Fitting a minibinder to a pocket of charges and greasy patches

A site that mixes charged groups with greasy patches poses an awkward problem. A binder gains by covering hydrocarbon, but pays for every polar group it takes out of water and leaves without a partner. This 76-residue minibinder faced such a site on 1-(5-phosphoribosyl)-5-[(5-phosphoribosylamino)methylideneamino] imidazole-4-carboxamide isomerase from Lacticaseibacillus paracasei. All structures and affinities here are predictions, with no experimental measurements behind them.

Target sequence: MKLYPAIDLLNGKSVRLTQGDYDQVSLTEDPLYQAQRLTDAGFAHLHLVDLDGARAQRPINRTVITRIREQTSAFIELGGGIRTLAAMEIYLTIGIDRLILGSAAVSDPDLVEQAIARFGSNRIAVGIDTRAGKVATNGWLTTSQQTANALLTAMQQRGVTTFIVTDIAKDGMMQGPNAQLLADLQQAMPQATIIASGGISLLADLHRLQTAGIQAAIIGKAWQTGAIELAMLKQMEG

Starting binder: MSGFKLESLEEGDPELTFRYRDGEHELIVKIYKDKAIAILNGGSVLTIDRELFPNPKEQPDKVMFTALLLIYLRQR

Predicted starting complex, target first:
């Protein structure tokens, strides 16, 4: 199973969750150190998010992203505020391996097709938020009547081959991953890559995803809080 | 990003309290000297380092967006 540890960038620093009576969010001073720690542990893939870019709808943290790219040979996928072919070309030129289009893919499917035509389908992933098999919009808080299956199969017909599917718990509390949803999507799109996101807090969650036929997952909170040790996560990668 | 709109901004204790509403959804962000607390729908509580909210009084949309993103990351 391919594991993508997540580093989320805000104000040029990385966001870190810590577990306590209430969850806490802190900045670290050095996201390069976090990236080095992950690659030192042997992870071959990184999932980066430019949170300032998501807010601004344009690249913001390019300098620190470039420095992370320069210090590692890991496969790097990147999302957050990527809404133009020009922005995509900048990141691919500095050596980012795959770009993630989130809300831009839903609002501007022609941009997705243009990106695939110009850069190749292996350089583009589409990320969506879901709740109970339906597309979640408006920053995940609104559940539309559109099914994830209908949206993603339509995007596959436009040439998308990689999907990041985040399952948002109905009550906002962390639950196990929605393995049945992901299995159903994978069966509907047998040649697509489905990357699981959300609900992963235990090794058993990863085993459940693997049993469901899912071969890739993003790990955020679980590695950041230490709920799963990096060495144990690496063993799941095989 | 969201349909939340600023409903009120109060100064005092805590230093600032932002209230945002999007229909049934309520987001409250309380800014203290050394931390912030984000509360979504009365149940999703998150403690956040104060430095993530620079100049919060002048930037209520940025406060809202940052809080919502950080709550989202907890679920991922």
């Amino acid at each position: 199973m391919k594991l993508y540890p997540a580093i989320d960038l805000l104000n040029g620093k990385s966001v870190r969750l810590t577990q306590g009576d209430y969850d806490q969010v802190s900045l670290t001073e050095d996201p390069l150190y976090q990236a080095q720690r992950l690659t030192d542990a042997g992870f071959a893939h990184l999932h980066l998010v430019d949170l300032d870019g998501a807010r601004a709808q344009r690249p913001i943290n390019r300098t620190v992203i470039t420095r992370i790219r320069e210090q590692t040979s890991a496969f790097i996928e990147l999302g957050g505020g990527i809404r133009t072919l020009a922005a995509m070309e900048i990141y691919l030129t500095i050596g980012i391996d795959r770009l993630i289009l989130g809300s831009a893919a839903v609002s501007d499917p022609d941009l997705v097709e243009q990106a695939i035509a110009r850069f190749g389908s292996n350089r583009i992933a589409v990320g969506i938020d879901t709740r109970a098999g339906k597309v979640a919009t408006n920053g995940w808080l609104t559940t539309s009547q559109q099914t994830a299956n209908a949206l993603l199969t339509a995007m596959q017909q436009r040439g998308v081959t990689t999907f990041i599917v985040t399952d948002i718990a109905k009550d906002g509390m962390m639950q196990g991953p929605n393995a049945q949803l992901l299995a159903d999507l994978q069966q509907a799109m047998p040649q697509a890559t489905i990357i699981a996101s959300g609900g992963i807090s235990l090794l058993a969650d990863l085993h459940r995803l693997q049993t469901a036929g899912i071969q890739a997952a993003i790990i955020g909170k679980a590695w950041q809080t230490g709920a799963i040790e990096l060495a144990m996560l690496k063993q799941m990668e095989g | 990003m969201s349909g939340f709109k600023l409903e009120s901004l109060e100064e005092g204790d805590p230093e600032l309290t932002f209230r945002y509403r999007d229909g049934e959804h309520e987001l409250i962000v309380k800014i203290y000297k050394d931390k912030a607390i984000a509360i979504l729908n009365g149940g999703s509580v998150l403690t956040i380092d104060r430095e993530l909210f620079p100049n919060p009084k002048e930037q209520p949309d940025k406060v809202m967006f940052t809080a919502l993103l950080l709550i989202y990351l907890r679920q991922r």

Each mutant was made from, and compared with, the best design so far. Mutated residues always belong to the binder, and the residues they touch to the target.

The first mutant combined F65→Y and R76→H. F65 lay against the target's R55, while the terminal R76 formed a salt bridge with D8. Predicted affinity fell. Tyrosine added a hydrogen bond to the backbone of R55, but histidine rested on T166 without the bridge, a loss that may have outweighed the gain.

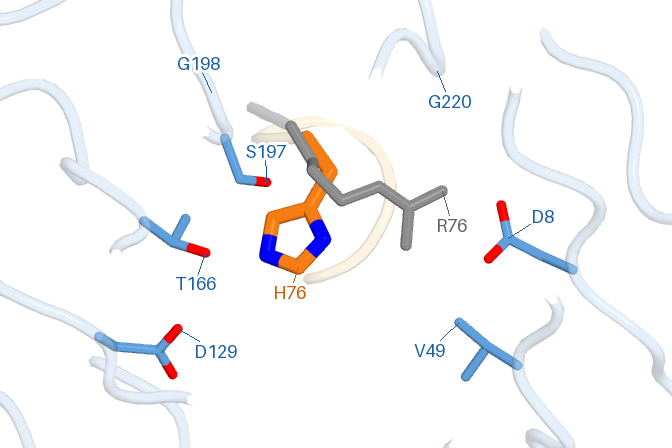
R76→H near target D8 and T166, with the old side chain gray, the new one orange and target residues blue. These views use one predicted model apiece and draw its polar contacts as dashes; the text goes by what most predictions agree on, which may be fewer bonds.

F65→Q and R76→K changed the same partners of target R55 and D8. Predicted affinity held roughly level, so the starting design stayed. Glutamine still touched R55, and lysine met T166 and made a backbone hydrogen bond to K221. The salt bridge was again absent, so keeping a positive charge here may have softened its loss.

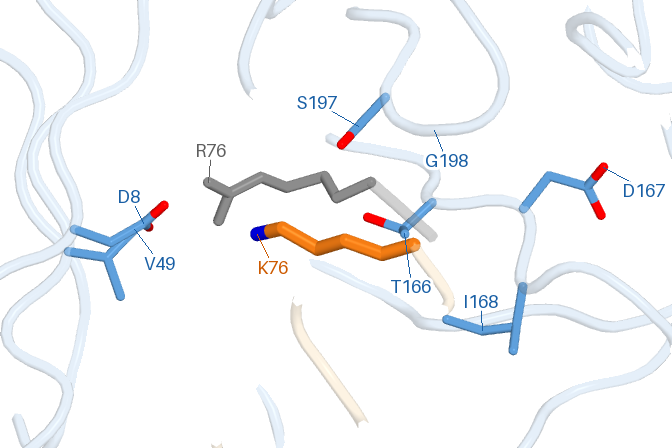
R76→K among target D8, T166 and S197.

Next came L52→I, in a loop touching target L10 and L27, and I71→F, on the binder's helix against W140. Predicted affinity rose, and both were carried forward. I52 reached V25 as well, while F71 stayed on W140. Fuller coverage of the greasy patch or an aromatic partner for tryptophan could explain the gain.

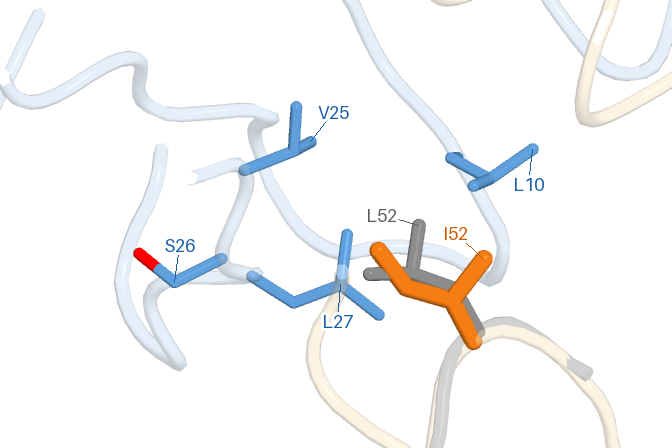
L52→I beside target L10, V25 and L27.

S2→H, R74→F and R76→T replaced a serine with no lasting contact and two arginines that formed salt bridges with target D23 and D8, respectively. Predicted affinity fell sharply. F74 found neighbors including V15, L17 and L27, but H2 and T76 only grazed the target. The added packing was probably poor compensation for both charge pairs.

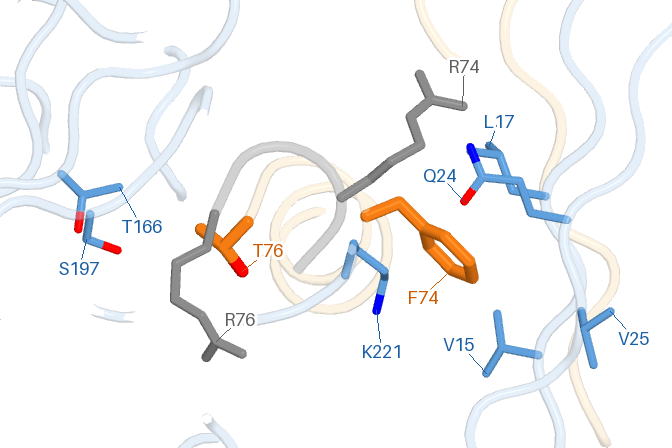
R74→F and R76→T with target V15, L17, T166 and K221.

M1→Y came with Q75→Y. The backbone of M1 had hydrogen-bonded to target N138, and Q75 had touched I168 and bonded to the backbone of A169. Predicted affinity hardly moved, and neither was kept. Y1 made little contact, while Y75 lay against W140, I168 and G172 and bonded backbone to backbone with G199, perhaps offsetting the lost bonds.

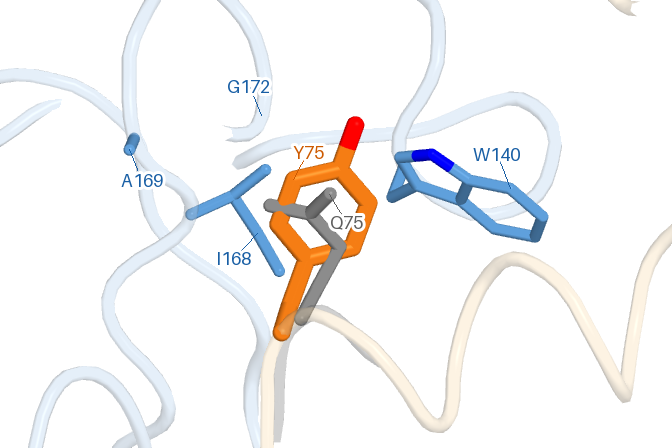
Q75→Y near target W140, I168, A169 and G172.

Another mutant joined H25→Y, K62→R and R76→W, at positions that met target L141, R55 and D8, respectively. A large decrease in predicted affinity followed. Y25 only brushed L141, R62 gained a hydrogen bond to N11, and W76 leaned on I218 with no salt bridge. Every uncharged replacement of R76 had now accompanied a decrease, suggesting that its charge mattered, although none was tested alone.

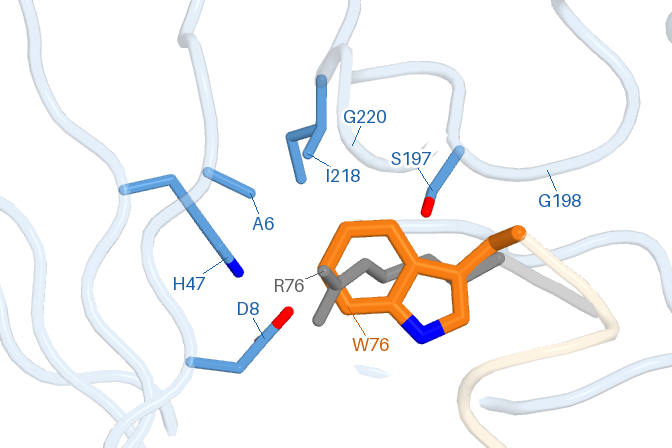
R76→W with target D8, S197 and I218.

I52→S and L68→Y altered one residue nestled among target L10, V25 and L27 and another that skimmed W140 and L141. Predicted affinity decreased. Y68 settled against both its neighbors and hydrogen-bonded to the backbone of W140, but S52 retained only L27. A small polar side chain probably left too much of the greasy patch uncovered.

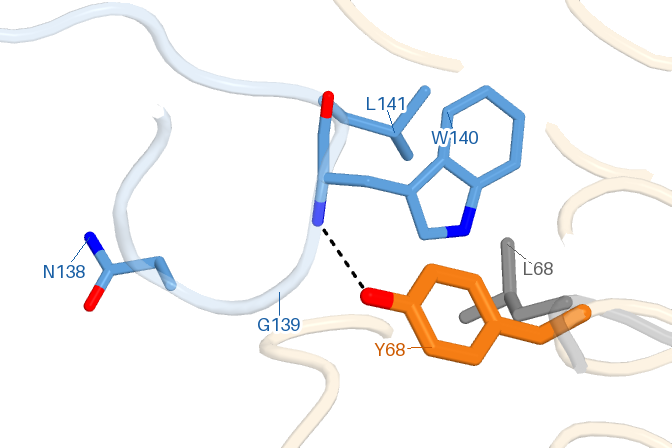
L68→Y beside target W140 and L141.

T47→V, L69→I and L73→I were tried together. T47 paired its backbone with target D23 and V25 and touched Q24; L69 grazed L51, A54 and R55; and L73 contacted D8, V15 and L51. Predicted affinity increased, making this the best design so far. V47 kept the pairing and added Y22, I69 sat more firmly on L51, and I73 kept the same partners. Valine suits a strand and offers an aromatic neighbor more hydrocarbon than threonine does, though any of the three could have contributed.

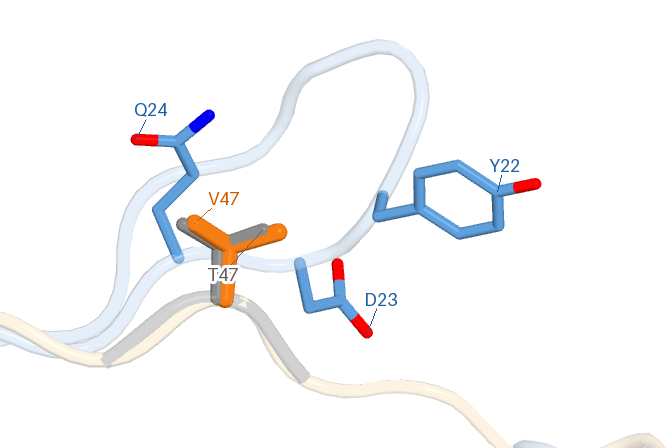
T47→V alongside target Y22, D23 and Q24.

T66→K was paired with Q75→L. T66 scarcely reached target L10, whereas Q75 touched G172 and hydrogen-bonded to the backbones of A169 and G199. The pair lowered predicted affinity. K66 remained marginal, and L75 gained W140 but lost the A169 bond. Tyrosine had shed that bond without an overall penalty, so leucine may have filled the space less well, or the lysine may have been costly.

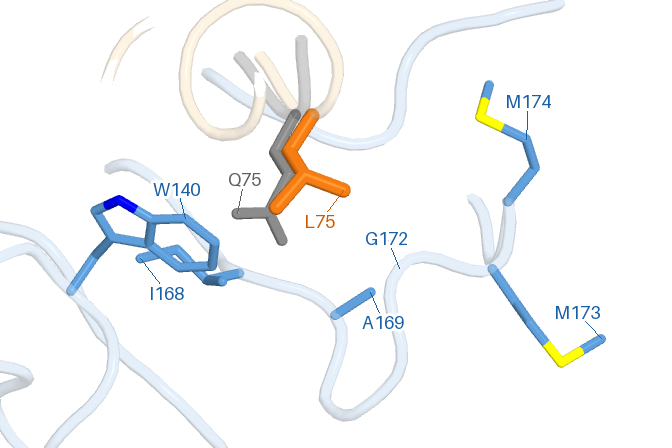
Q75→L near target W140, A169 and G172.

L40→P and D49→N changed a strand residue resting on target W140 and a loop residue that touched S26 and paired its backbone with V25. Predicted affinity fell. N49 preserved those contacts, but P40 had no stable partner, and the binder's F71 also lost W140. Proline, which lacks the backbone NH used in sheets, was the likelier cause.

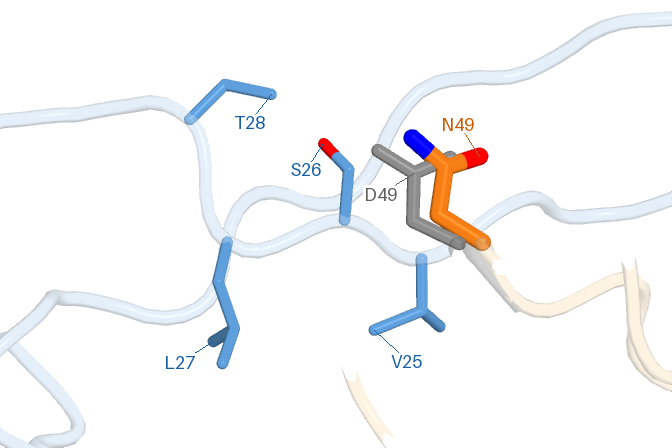
D49→N beside target V25, S26 and L27.

Q75→L appeared again, with Y72→H. Y72 had hydrogen-bonded to target D129 while touching W140 and I168, and Q75 had engaged A169, G172 and G199. Predicted affinity decreased. Histidine kept D129 and W140 but lost I168, while leucine exchanged its predecessor's contacts for W140 and I168. Either the shorter ring or the missing hydrogen bonds could have been responsible.

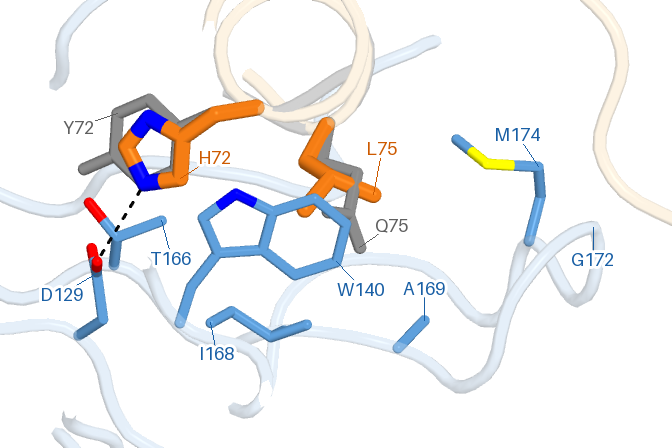
Q75→L and Y72→H among target D129, W140, I168 and A169.

V45→L and D49→A modified residues lying against target Y22 and S26, respectively. With predicted affinity essentially unchanged, neither was adopted. L45 still touched Y22, and A49 kept both S26 and the backbone bond to V25. The carboxylate at position 49 therefore seemed dispensable.

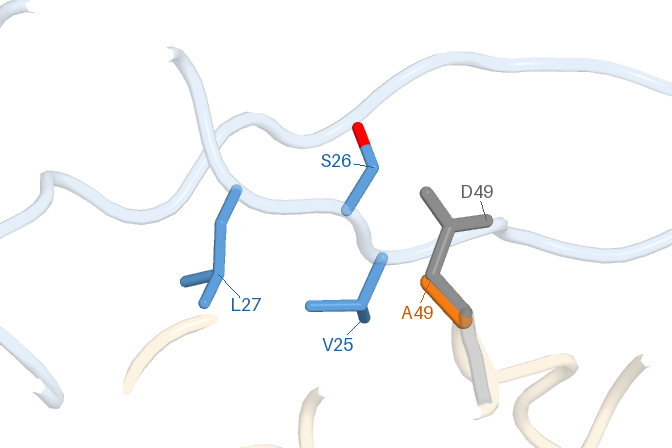
D49→A beside target V25, S26 and L27.

D49→M changed that same neighbor of target V25 and S26, together with I69→Q, at a helix position resting on L51. Predicted affinity rose, and both mutations were retained. Methionine kept the earlier contacts and extended to L27, while glutamine stayed on L51 and hydrogen-bonded to its backbone. Each plausibly helped, one by covering hydrocarbon and the other by satisfying a polar group.

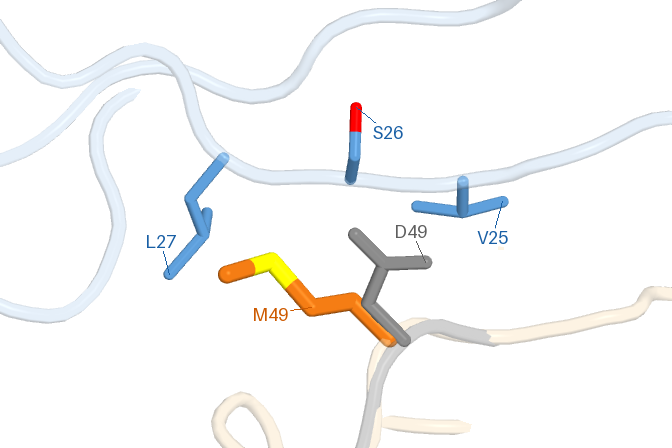
D49→M beside target V25, S26 and L27.

V47→A and E51→R replaced the valine that touched target Y22 and paired with D23 and V25, and a glutamate that only brushed N11. Predicted affinity fell steeply. The mutant could not be placed reliably on the target, so no contacts explain the result. Alanine's weaker preference for strands is one possibility, and the charge reversal another.

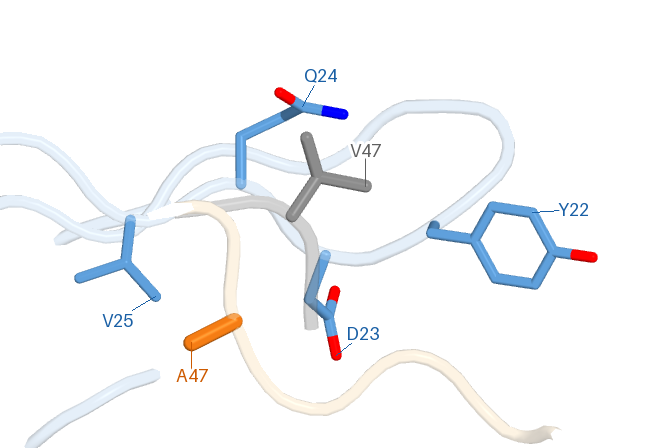
V47→A laid onto the earlier design's pose, with target Y22, D23, Q24 and V25.

K62→R and I73→M involved a lysine close to the like-charged target R55 and an isoleucine against D8 and V15. The result was a decrease in predicted affinity. R62 remained beside R55, and M73 additionally reached L17, but the binder lost hydrogen bonds to target G139, W140 and T166. The longer side chains may have nudged it out of position.

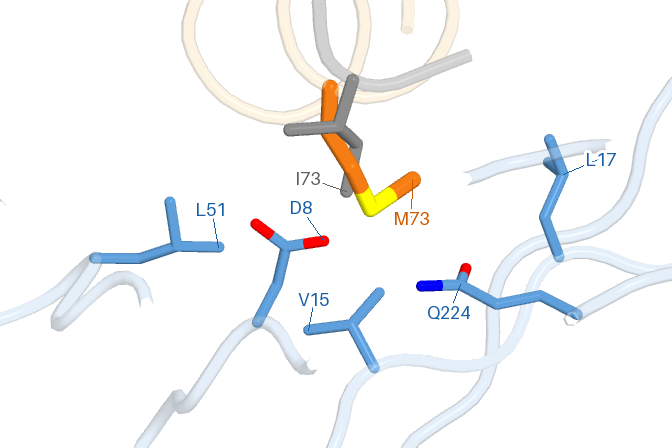
I73→M among target D8, V15 and L17.

L46→H and I48→Y both lay in the binder's pairing strand, where L46 touched target D23 and V25, and I48 touched V25. Predicted affinity decreased greatly. H46 lost V25, Y48 kept it, and the binder's M49 came away from L27. Bulkier, more polar rings probably fitted this aliphatic cluster poorly.

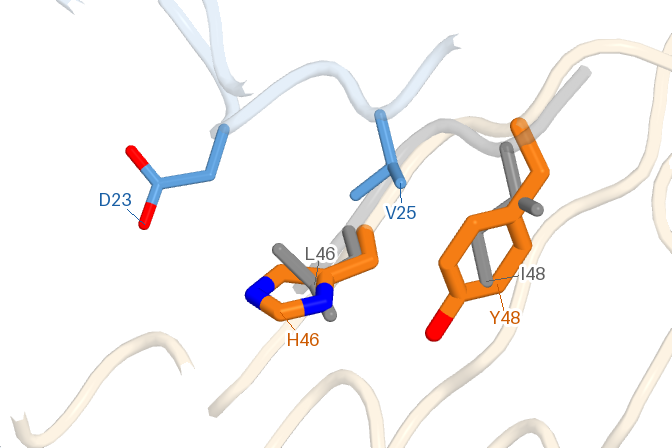
L46→H and I48→Y against target D23 and V25.

H25→N, V45→L and L46→I came as a set. H25 had bonded to the backbone of target L141 and touched K170, V45 had met Y22, and L46 had covered D23 and V25. Predicted affinity stayed about the same, and the set was dropped. L45 kept Y22, while N25 and I46 made only glancing contacts. A new hydrogen bond from the binder's N41 to the backbone of K170 may have compensated.

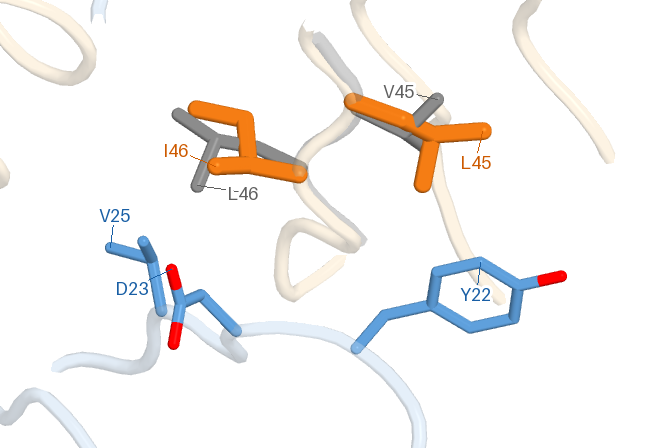
L46→I and V45→L with target Y22, D23 and V25.

Q69→L, F71→I and Y72→H changed the helix, where Q69 bonded to target L51, F71 lay on W140, and Y72 bonded to D129 and T166 while touching W140 and I168. Predicted affinity fell a long way. L69 touched L51 and R55 without a hydrogen bond, I71 stayed on W140, and H72 lost T166 and I168. Histidine had now accompanied two decreases, hinting that tyrosine's reach mattered, though returning positions 69 and 71 to their starting residues may have added to the cost.

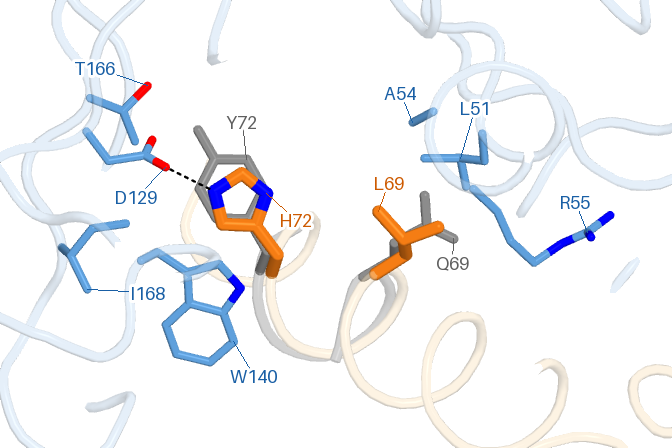
Y72→H and Q69→L among target L51, R55, D129, W140 and T166.

The best design overall was the mutant that introduced D49→M and I69→Q. Relative to the start, it carried T47→V, D49→M, L52→I, L69→Q, I71→F and L73→I, with far higher predicted affinity and a confidently modelled interface.

Final binder: MSGFKLESLEEGDPELTFRYRDGEHELIVKIYKDKAIAILNGGSVLVIMREIFPNPKEQPDKVMFTALQLFYIRQR

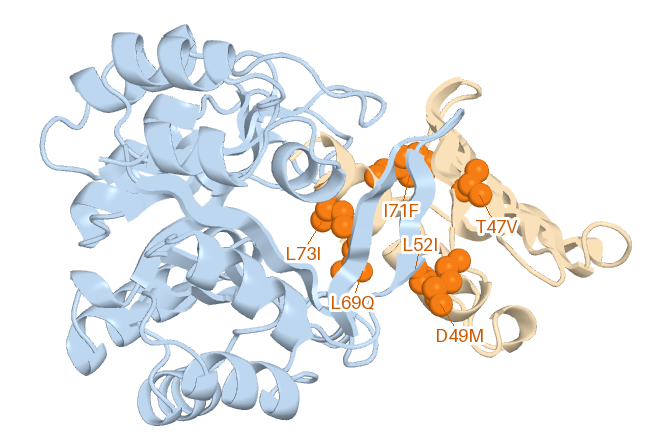
The whole final complex, with the target pale blue, the binder pale orange and side chains that differ from the start as orange spheres.

For this target, the predictions favor a binder strand that pairs its backbone with target D23 and V25, supported by aliphatic side chains. In the best design, V47 met Y22, while L46, I48, M49 and I52 covered the patch around L10, V25 and L27. Along the binder's helix, they favor an aromatic residue at 71 against W140, a tyrosine at 72 reaching D129 and T166, and a compact hydrophobe at 73. Glutamines at 69 and 75 could bond to the target's backbone, although tyrosine was also tolerated at 75. Positive charges at binder positions 74 and 76 complemented target D23 and D8.

The predictions argue against uncharged residues at binder position 76, proline at 40, polar rings at 46 and 48, smaller side chains at 47, 52 and 72, and leucine at 75. Because every mutant carried several mutations, each of these preferences remains an inference from combinations.